Side-chain substitutions in a nanobody designed against an MmcQ-like protein

The target is an MmcQ-like protein from Actinomycetota: MTRDLLVQICLEQPEAIEDFPFGEHVSVFKVGGKMFALLPFGSDVVSVTVKCDPGKAESLRQKYSAVRASNFHKKHWNRVFLDGSIPLKEIQEWIEDSYDLVVDNLPKTLRSRLQQEIRDLGD

The starting nanobody, numbered sequentially along its chain, is: QVQLVQSGGGLVQAGGSLRLSCAASVRLSLIWNLGWYRQAPGKQRELVADILGNSVMDYADSGKGRFTISRDNAKNTVYLQMNRLKPEDTAVYYCHAGSIVRPDDEAWGQGTQVTVSS

Co-folded model of the target and the binder:
Amino acid sequence: MTRDLLVQICLEQPEAIEDFPFGEHVSVFKVGGKMFALLPFGSDVVSVTVKCDPGKAESLRQKYSAVRASNFHKKHWNRVFLDGSIPLKEIQEWIEDSYDLVVDNLPKTLRSRLQQEIRDLGD
Amino acid sequence: QVQLVQSGGGLVQAGGSLRLSCAASVRLSLIWNLGWYRQAPGKQRELVADILGNSVMDYADSGKGRFTISRDNAKNTVYLQMNRLKPEDTAVYYCHAGSIVRPDDEAWGQGTQVTVSS
Repeated sequence: MTRDLLVQICLEQPEAIEDFPFGEHVSVFKVGGKMFALLPFGSDVVSVTVKCDPGKAESLRQKYSAVRASNFHKKHWNRVFLDGSIPLKEIQEWIEDSYDLVVDNLPKTLRSRLQQEIRDLGD
Repeated sequence: QVQLVQSGGGLVQAGGSLRLSCAASVRLSLIWNLGWYRQAPGKQRELVADILGNSVMDYADSGKGRFTISRDNAKNTVYLQMNRLKPEDTAVYYCHAGSIVRPDDEAWGQGTQVTVSS
């Protein structure tokens, strides 16, 4: 149930796609060919791995026991466990922030188009 | 349960090259991120490079353009090619493997000293 909500949040991001580049046990959500969220299947506690600026990523890990460094790109990626200690709304904001960070680093033409699409949704 | 055995390293003059190798005891699927960290005396361990799957690579700025990570799945081995070495690269280098699915599934190699003399 909670996993399905996270999938929905990821797919609501403009031009987000779900892919399985590492096999069937983890969903990878991409924009412009770049990952912004990873969502494993079959774990006891649902988790999502998201990109975050290094300073904020470290801060969140110190603040929340349910936030741990990812096993890859540890300075820029946090794994967030949905153990009930963090409101889903806050986790949704972190997914959106990850998406925005990834878009900000896309090639200029694609970045500009996606940023305009995001502005149009805000209207 | 996963064991990582490192080889390579040693003493080299500035400007030289070294190739570090790290072999896993079992086959590691594409959900395993493989990487290299280093720790100089008095400093915290820092990421040098990692590779997720076969092609999702990241490099620390300190070695970008000089270091190349690669993965040979048939040999269960990850490599770090280090070119144009500087004295600042002197450190113990550690291989790391971590599952992106099971967060507690990770392993570290034993460490390999790299010393770059002027």

All structures and effects described here are computed predictions, and none has been confirmed by experiment.

The first mutant changes D to F at position 58, in CDR2 of the nanobody, and D to K at position 105, in CDR3. D58 rests against target H73, while D105 only grazes target N71. The pair is predicted to be strongly deleterious, so the starting nanobody remains the working design. No reliable complex is obtained, and the bulky ring, the charge reversal or both could be responsible.

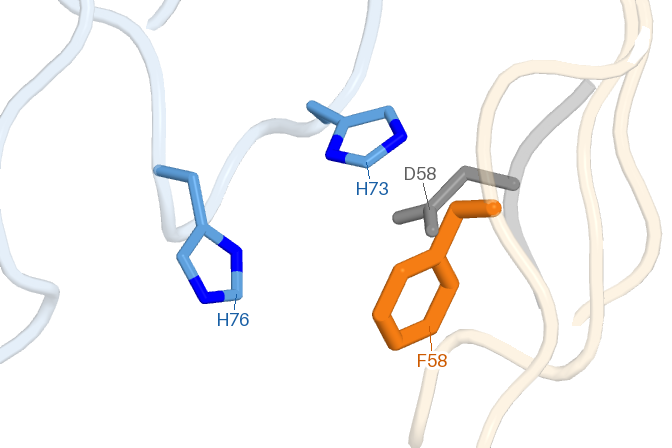
D to F at position 58 near target H73 and H76, with the old side chain gray, the new one orange and target residues blue. Throughout, dashed lines are the polar contacts of just the one model drawn; some don't hold up in repeat predictions, and the text doesn't count them.

S to M at position 99 alters a CDR3 residue that hydrogen bonds through its backbone to target N71. This substitution is also predicted to be strongly deleterious. The mutant cannot be placed on the target with confidence. Methionine could offer the same backbone bond, so the difficulty may lie in accommodating its long, nonpolar side chain.

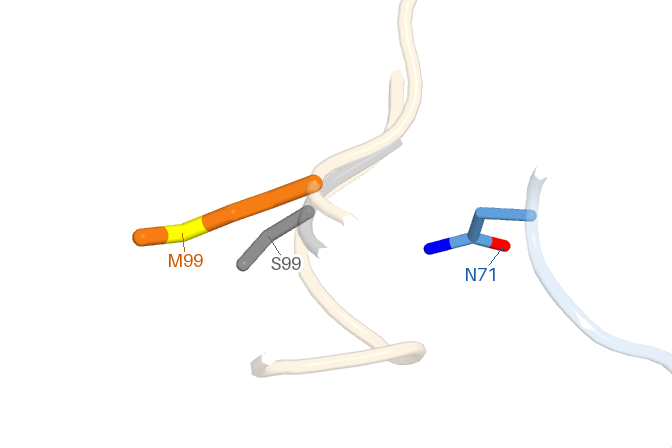
S to M at position 99, beside target N71.

In CDR2, M to Q at position 57 replaces a residue in marginal contact with target H73. The predicted effect is deleterious. Q57 brushes target M35 and F72 instead, and the neighboring V56 loses its contact with target F22, which suggests that position 57 helps to set the lie of the loop.

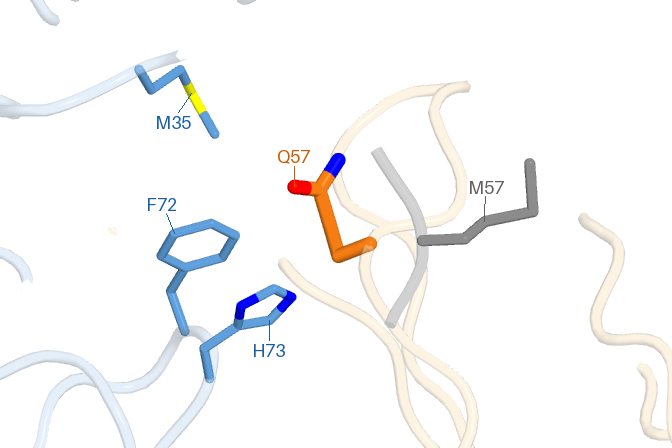
M to Q at position 57, with target M35, F72 and H73.

The next mutant carries D to S at position 104, where the CDR3 aspartate forms a salt bridge with target R68. It is predicted to be deleterious. Serine, short and uncharged, finds no lasting partner on the target, and the lost charge pair is the likely cost.

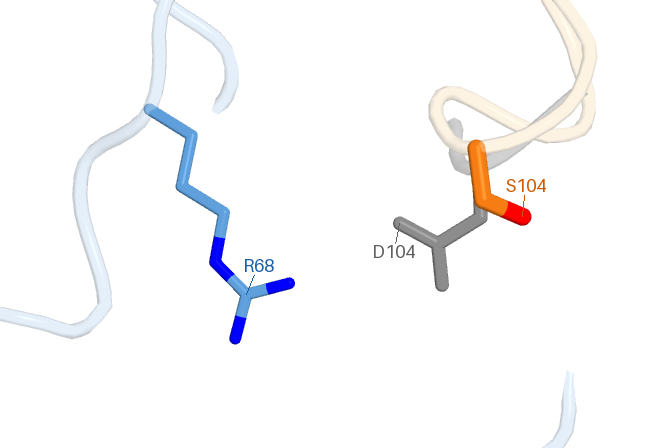
D to S at position 104, with target R68.

D to Q at position 50 concerns a CDR2 residue that lies against target H73 and hydrogen bonds to both its backbone and its side chain. A strongly deleterious effect is predicted. Q50 bonds to the backbone of target F72 instead, as does nanobody N33, and nanobody M57 settles against the same residue. Meanwhile V56 and D58 lose their packing against target F22 and H73, respectively. The longer, neutral amide appears to pull CDR2 out of register.

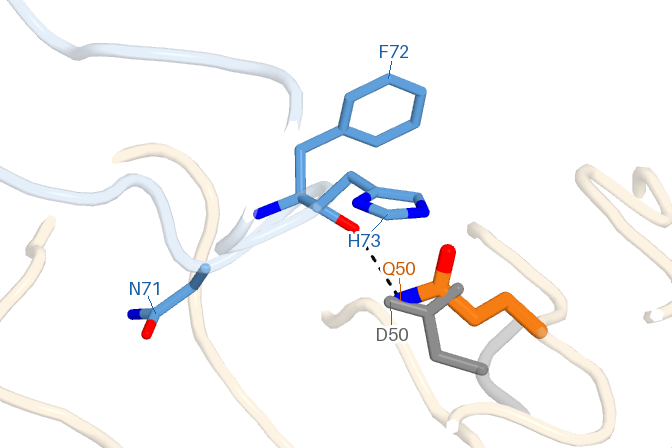
D to Q at position 50, with target N71, F72 and H73.

Another mutant combines L to F at position 30, in CDR1, with I to L at position 100, in CDR3. Both original residues touch target F22, and I100 also meets target F72 and makes a backbone hydrogen bond to target R79. Together the substitutions are predicted to be deleterious. These contacts all persist, L100 adds target L38, and nanobody V101 shifts from target V26 to P40. The contacts neither explain the decline nor assign it to one substitution.

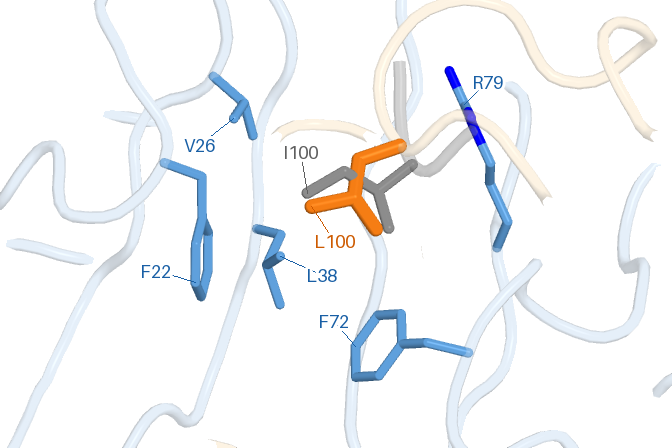
I to L at position 100, among target F22, V26, L38, F72 and R79.

I to T at position 100 changes only the isoleucine that lies against target F22 and F72. This too is predicted to be deleterious. T100 keeps target F72 and the backbone bond to R79 and gains L38, but it leaves target F22, which nanobody I31 now touches. A smaller, more polar side chain probably suits these hydrophobic surroundings less well.

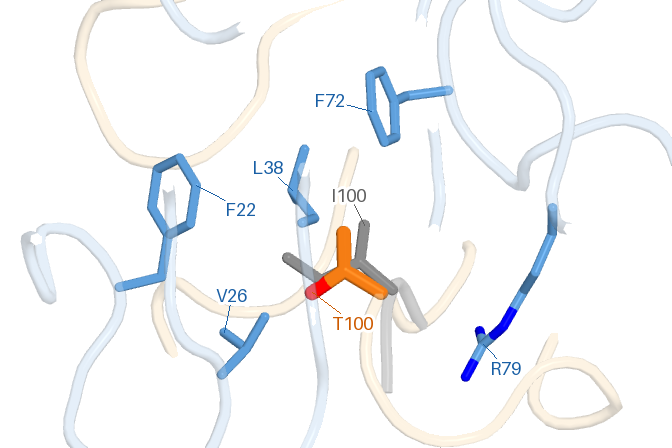
I to T at position 100, among target F22, V26, L38, F72 and R79.

V to M at position 101 is then paired with D to E at position 104. V101 contacts target H25 and V26 and bonds through its backbone to R79, while D104 pairs with target R68. The combination is predicted to be deleterious. M101 retains the contacts of valine and reaches target P40, but E104 loses the salt bridge despite keeping the charge. The bridge may need the shorter reach of aspartate, although a cost from methionine cannot be excluded.

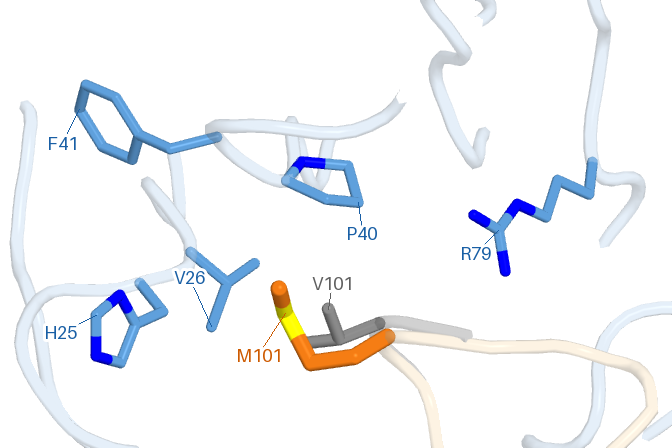
V to M at position 101, with target H25, V26, P40, F41 and R79.

Still on the starting sequence, the next mutant has D to V at position 58 and S to D at position 99. D58 lies against target H73, and S99 makes a backbone bond to target N71. The pair is predicted to be beneficial, and this mutant becomes the working design. V58 touches both F72 and H73 of the target, and D99 preserves the backbone bond. Elsewhere, nanobody I31, V56 and P103 gain contacts with target F22, M35 and R68, respectively. A compact hydrophobic residue plausibly suits the rings beside position 58, and aspartate, unlike methionine, keeps position 99 short and polar, but their contributions cannot be separated.

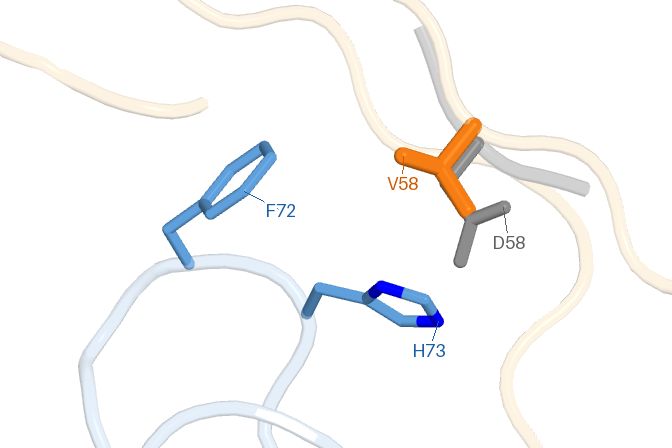
D to V at position 58, beside target F72 and H73.

In CDR1, N to S at position 33 shortens a residue that hydrogen bonds to the backbone of target N71 and leans on target F72. The substitution is predicted to be neutral and is not carried forward. S33 keeps the F72 contact without the hydrogen bond, while nanobody D50 gains packing against target F72, so loss and gain may roughly cancel.

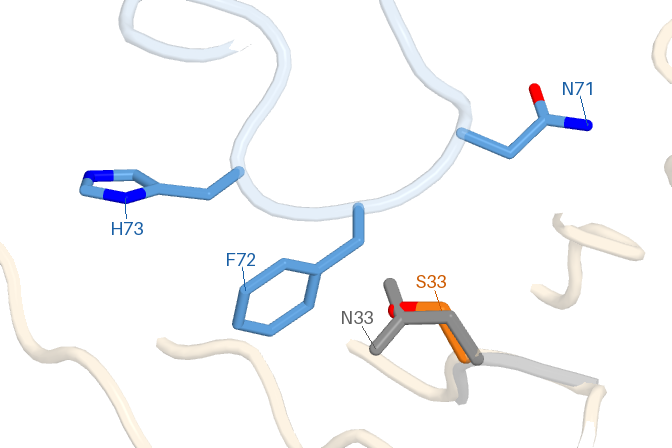
N to S at position 33, with target N71, F72 and H73.

E to S at position 106 replaces a CDR3 glutamate that, in the working design, forms a salt bridge with target K74. The prediction is a strongly deleterious effect. No dependable arrangement of the two proteins emerges. Serine has neither the charge nor the reach of glutamate, suggesting that this bridge is an important anchor.

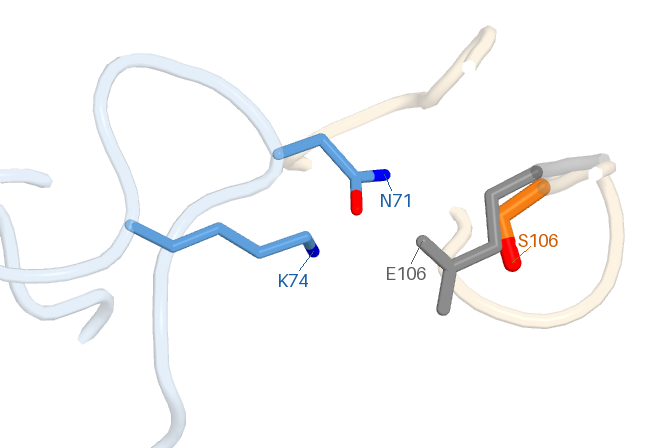
E to S at position 106, overlaid on the working design's pose, with target N71 and K74.

Nearby, P to I at position 103 changes a residue that contacts target R68 and R79 and makes a backbone bond to target N71. Isoleucine is predicted to be beneficial and joins the working design. Its partners are the same as those of proline, so the contacts alone do not explain the gain. It may fit the aliphatic stems of the arginines better, or relieve a backbone constraint.

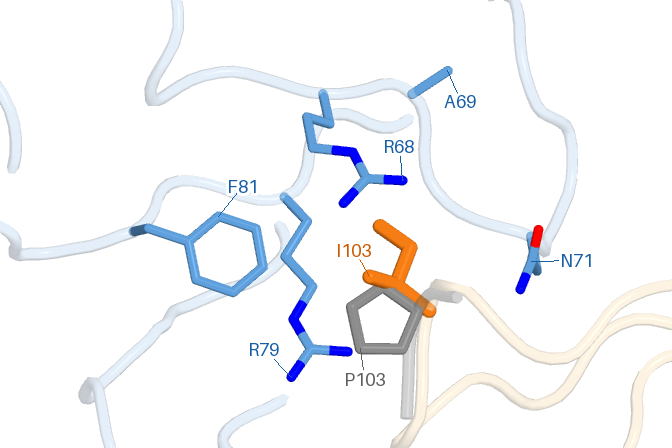
P to I at position 103, with target R68, A69, N71, R79 and F81.

N to S at position 33 is now made in the presence of I103, with N33 still bonded to the backbone of target N71 and touching F72. Here it is predicted to be beneficial, and it is kept. S33 retains both interactions, and nanobody D50, H96 and I103 gain contacts with target F72, N71 and F81, respectively. In exchange, I100 leaves target F22 and V101 leaves target V26. The two backgrounds differ only at position 103, so isoleucine there may let the interface settle differently around the smaller serine.

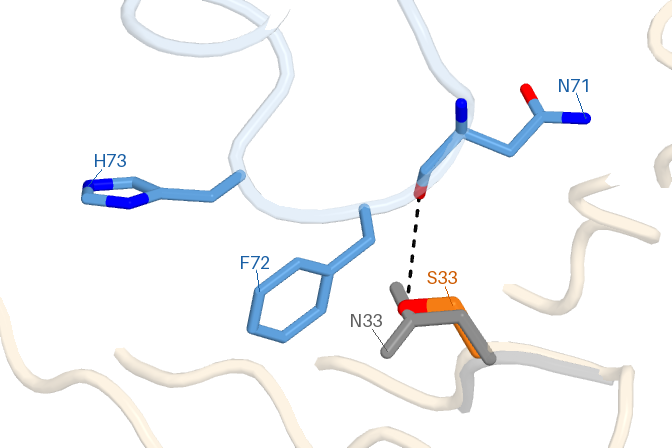
N to S at position 33, shown with target N71, F72 and H73.

L to Y at position 52 alters a CDR2 leucine nestled against target F22, M35 and F72. The mutant is predicted to be strongly deleterious and yields no trustworthy complex. This hydrophobic patch probably lacks room for a larger, rigid ring with a polar hydroxyl.

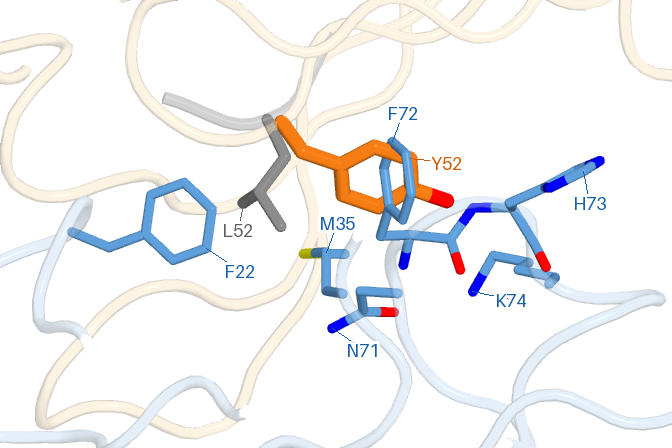
L to Y at position 52, overlaid on the working design's pose, with target F22, M35 and N71 to K74.

In the same loop, G to N at position 53 is combined with V to F at position 56. G53 skims target F22, while V56 sits against target F22, M35 and F72. A strongly deleterious effect is again predicted, and the placement of the nanobody becomes uncertain. Both substitutions add bulk near target F22, so crowding is plausible from either, as is a loss of the flexibility that glycine provides.

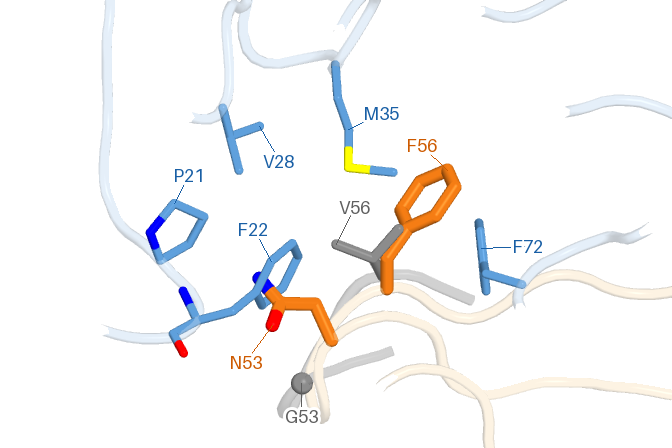
G to N at position 53 and V to F at position 56, overlaid on the working design's pose, with target P21, F22, V28, M35 and F72.

D to E at position 50 lengthens the aspartate that now touches target F72 and hydrogen bonds to the backbone of target H73. It is predicted to be strongly deleterious, leaving no confidently modelled complex. Glutamate and glutamine are both one carbon longer than aspartate and both fare badly, which points to a strict length requirement that charge alone cannot satisfy.

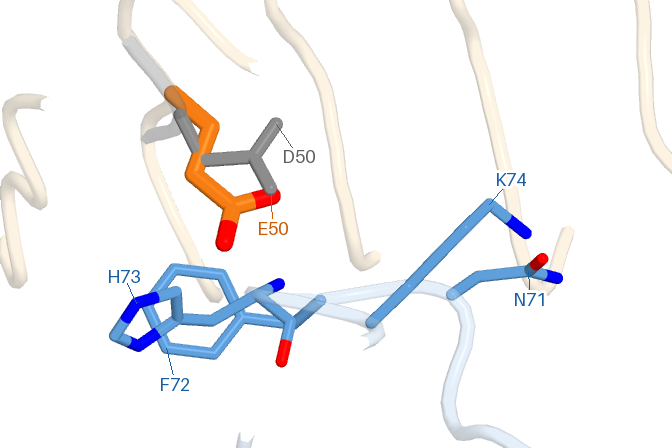
D to E at position 50, overlaid on the working design's pose, with target N71 to K74.

The best design overall carries N to S at position 33, D to V at position 58, S to D at position 99 and P to I at position 103. Together these are predicted to be strongly beneficial relative to the start, and the interface is modelled with confidence. Its sequence is: QVQLVQSGGGLVQAGGSLRLSCAASVRLSLIWSLGWYRQAPGKQRELVADILGNSVMVYADSGKGRFTISRDNAKNTVYLQMNRLKPEDTAVYYCHAGDIVRIDDEAWGQGTQVTVSS

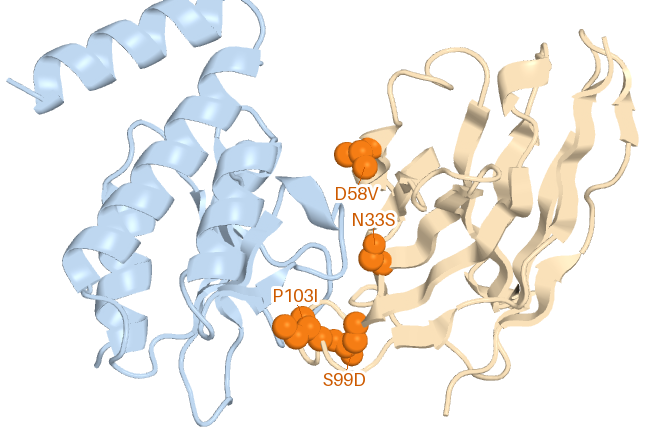
The final complex, with the target pale blue, the nanobody pale orange and the side chains that differ from the start as orange spheres.

The predictions favor a binder that covers target F22, M35, F72 and H73 with moderately sized aliphatic side chains, here L30, L52, V56 and V58. Around these, short polar residues, S33 and D50, bond to the target backbone at N71 and H73. CDR3 uses its own backbone to hold target N71 and R79, with a short polar residue at position 99 and isoleucine at positions 100 and 103, and the advantage of S33 appears only alongside I103. Two acidic residues, D104 and E106, pair with target R68 and K74. The predictions disfavor removing either charge, lengthening D50, or placing glutamine at position 57, methionine at 99 or threonine at 100. Added aromatic rings also call for caution, since every mutant with one is predicted to be deleterious, although only tyrosine at position 52 is tested alone.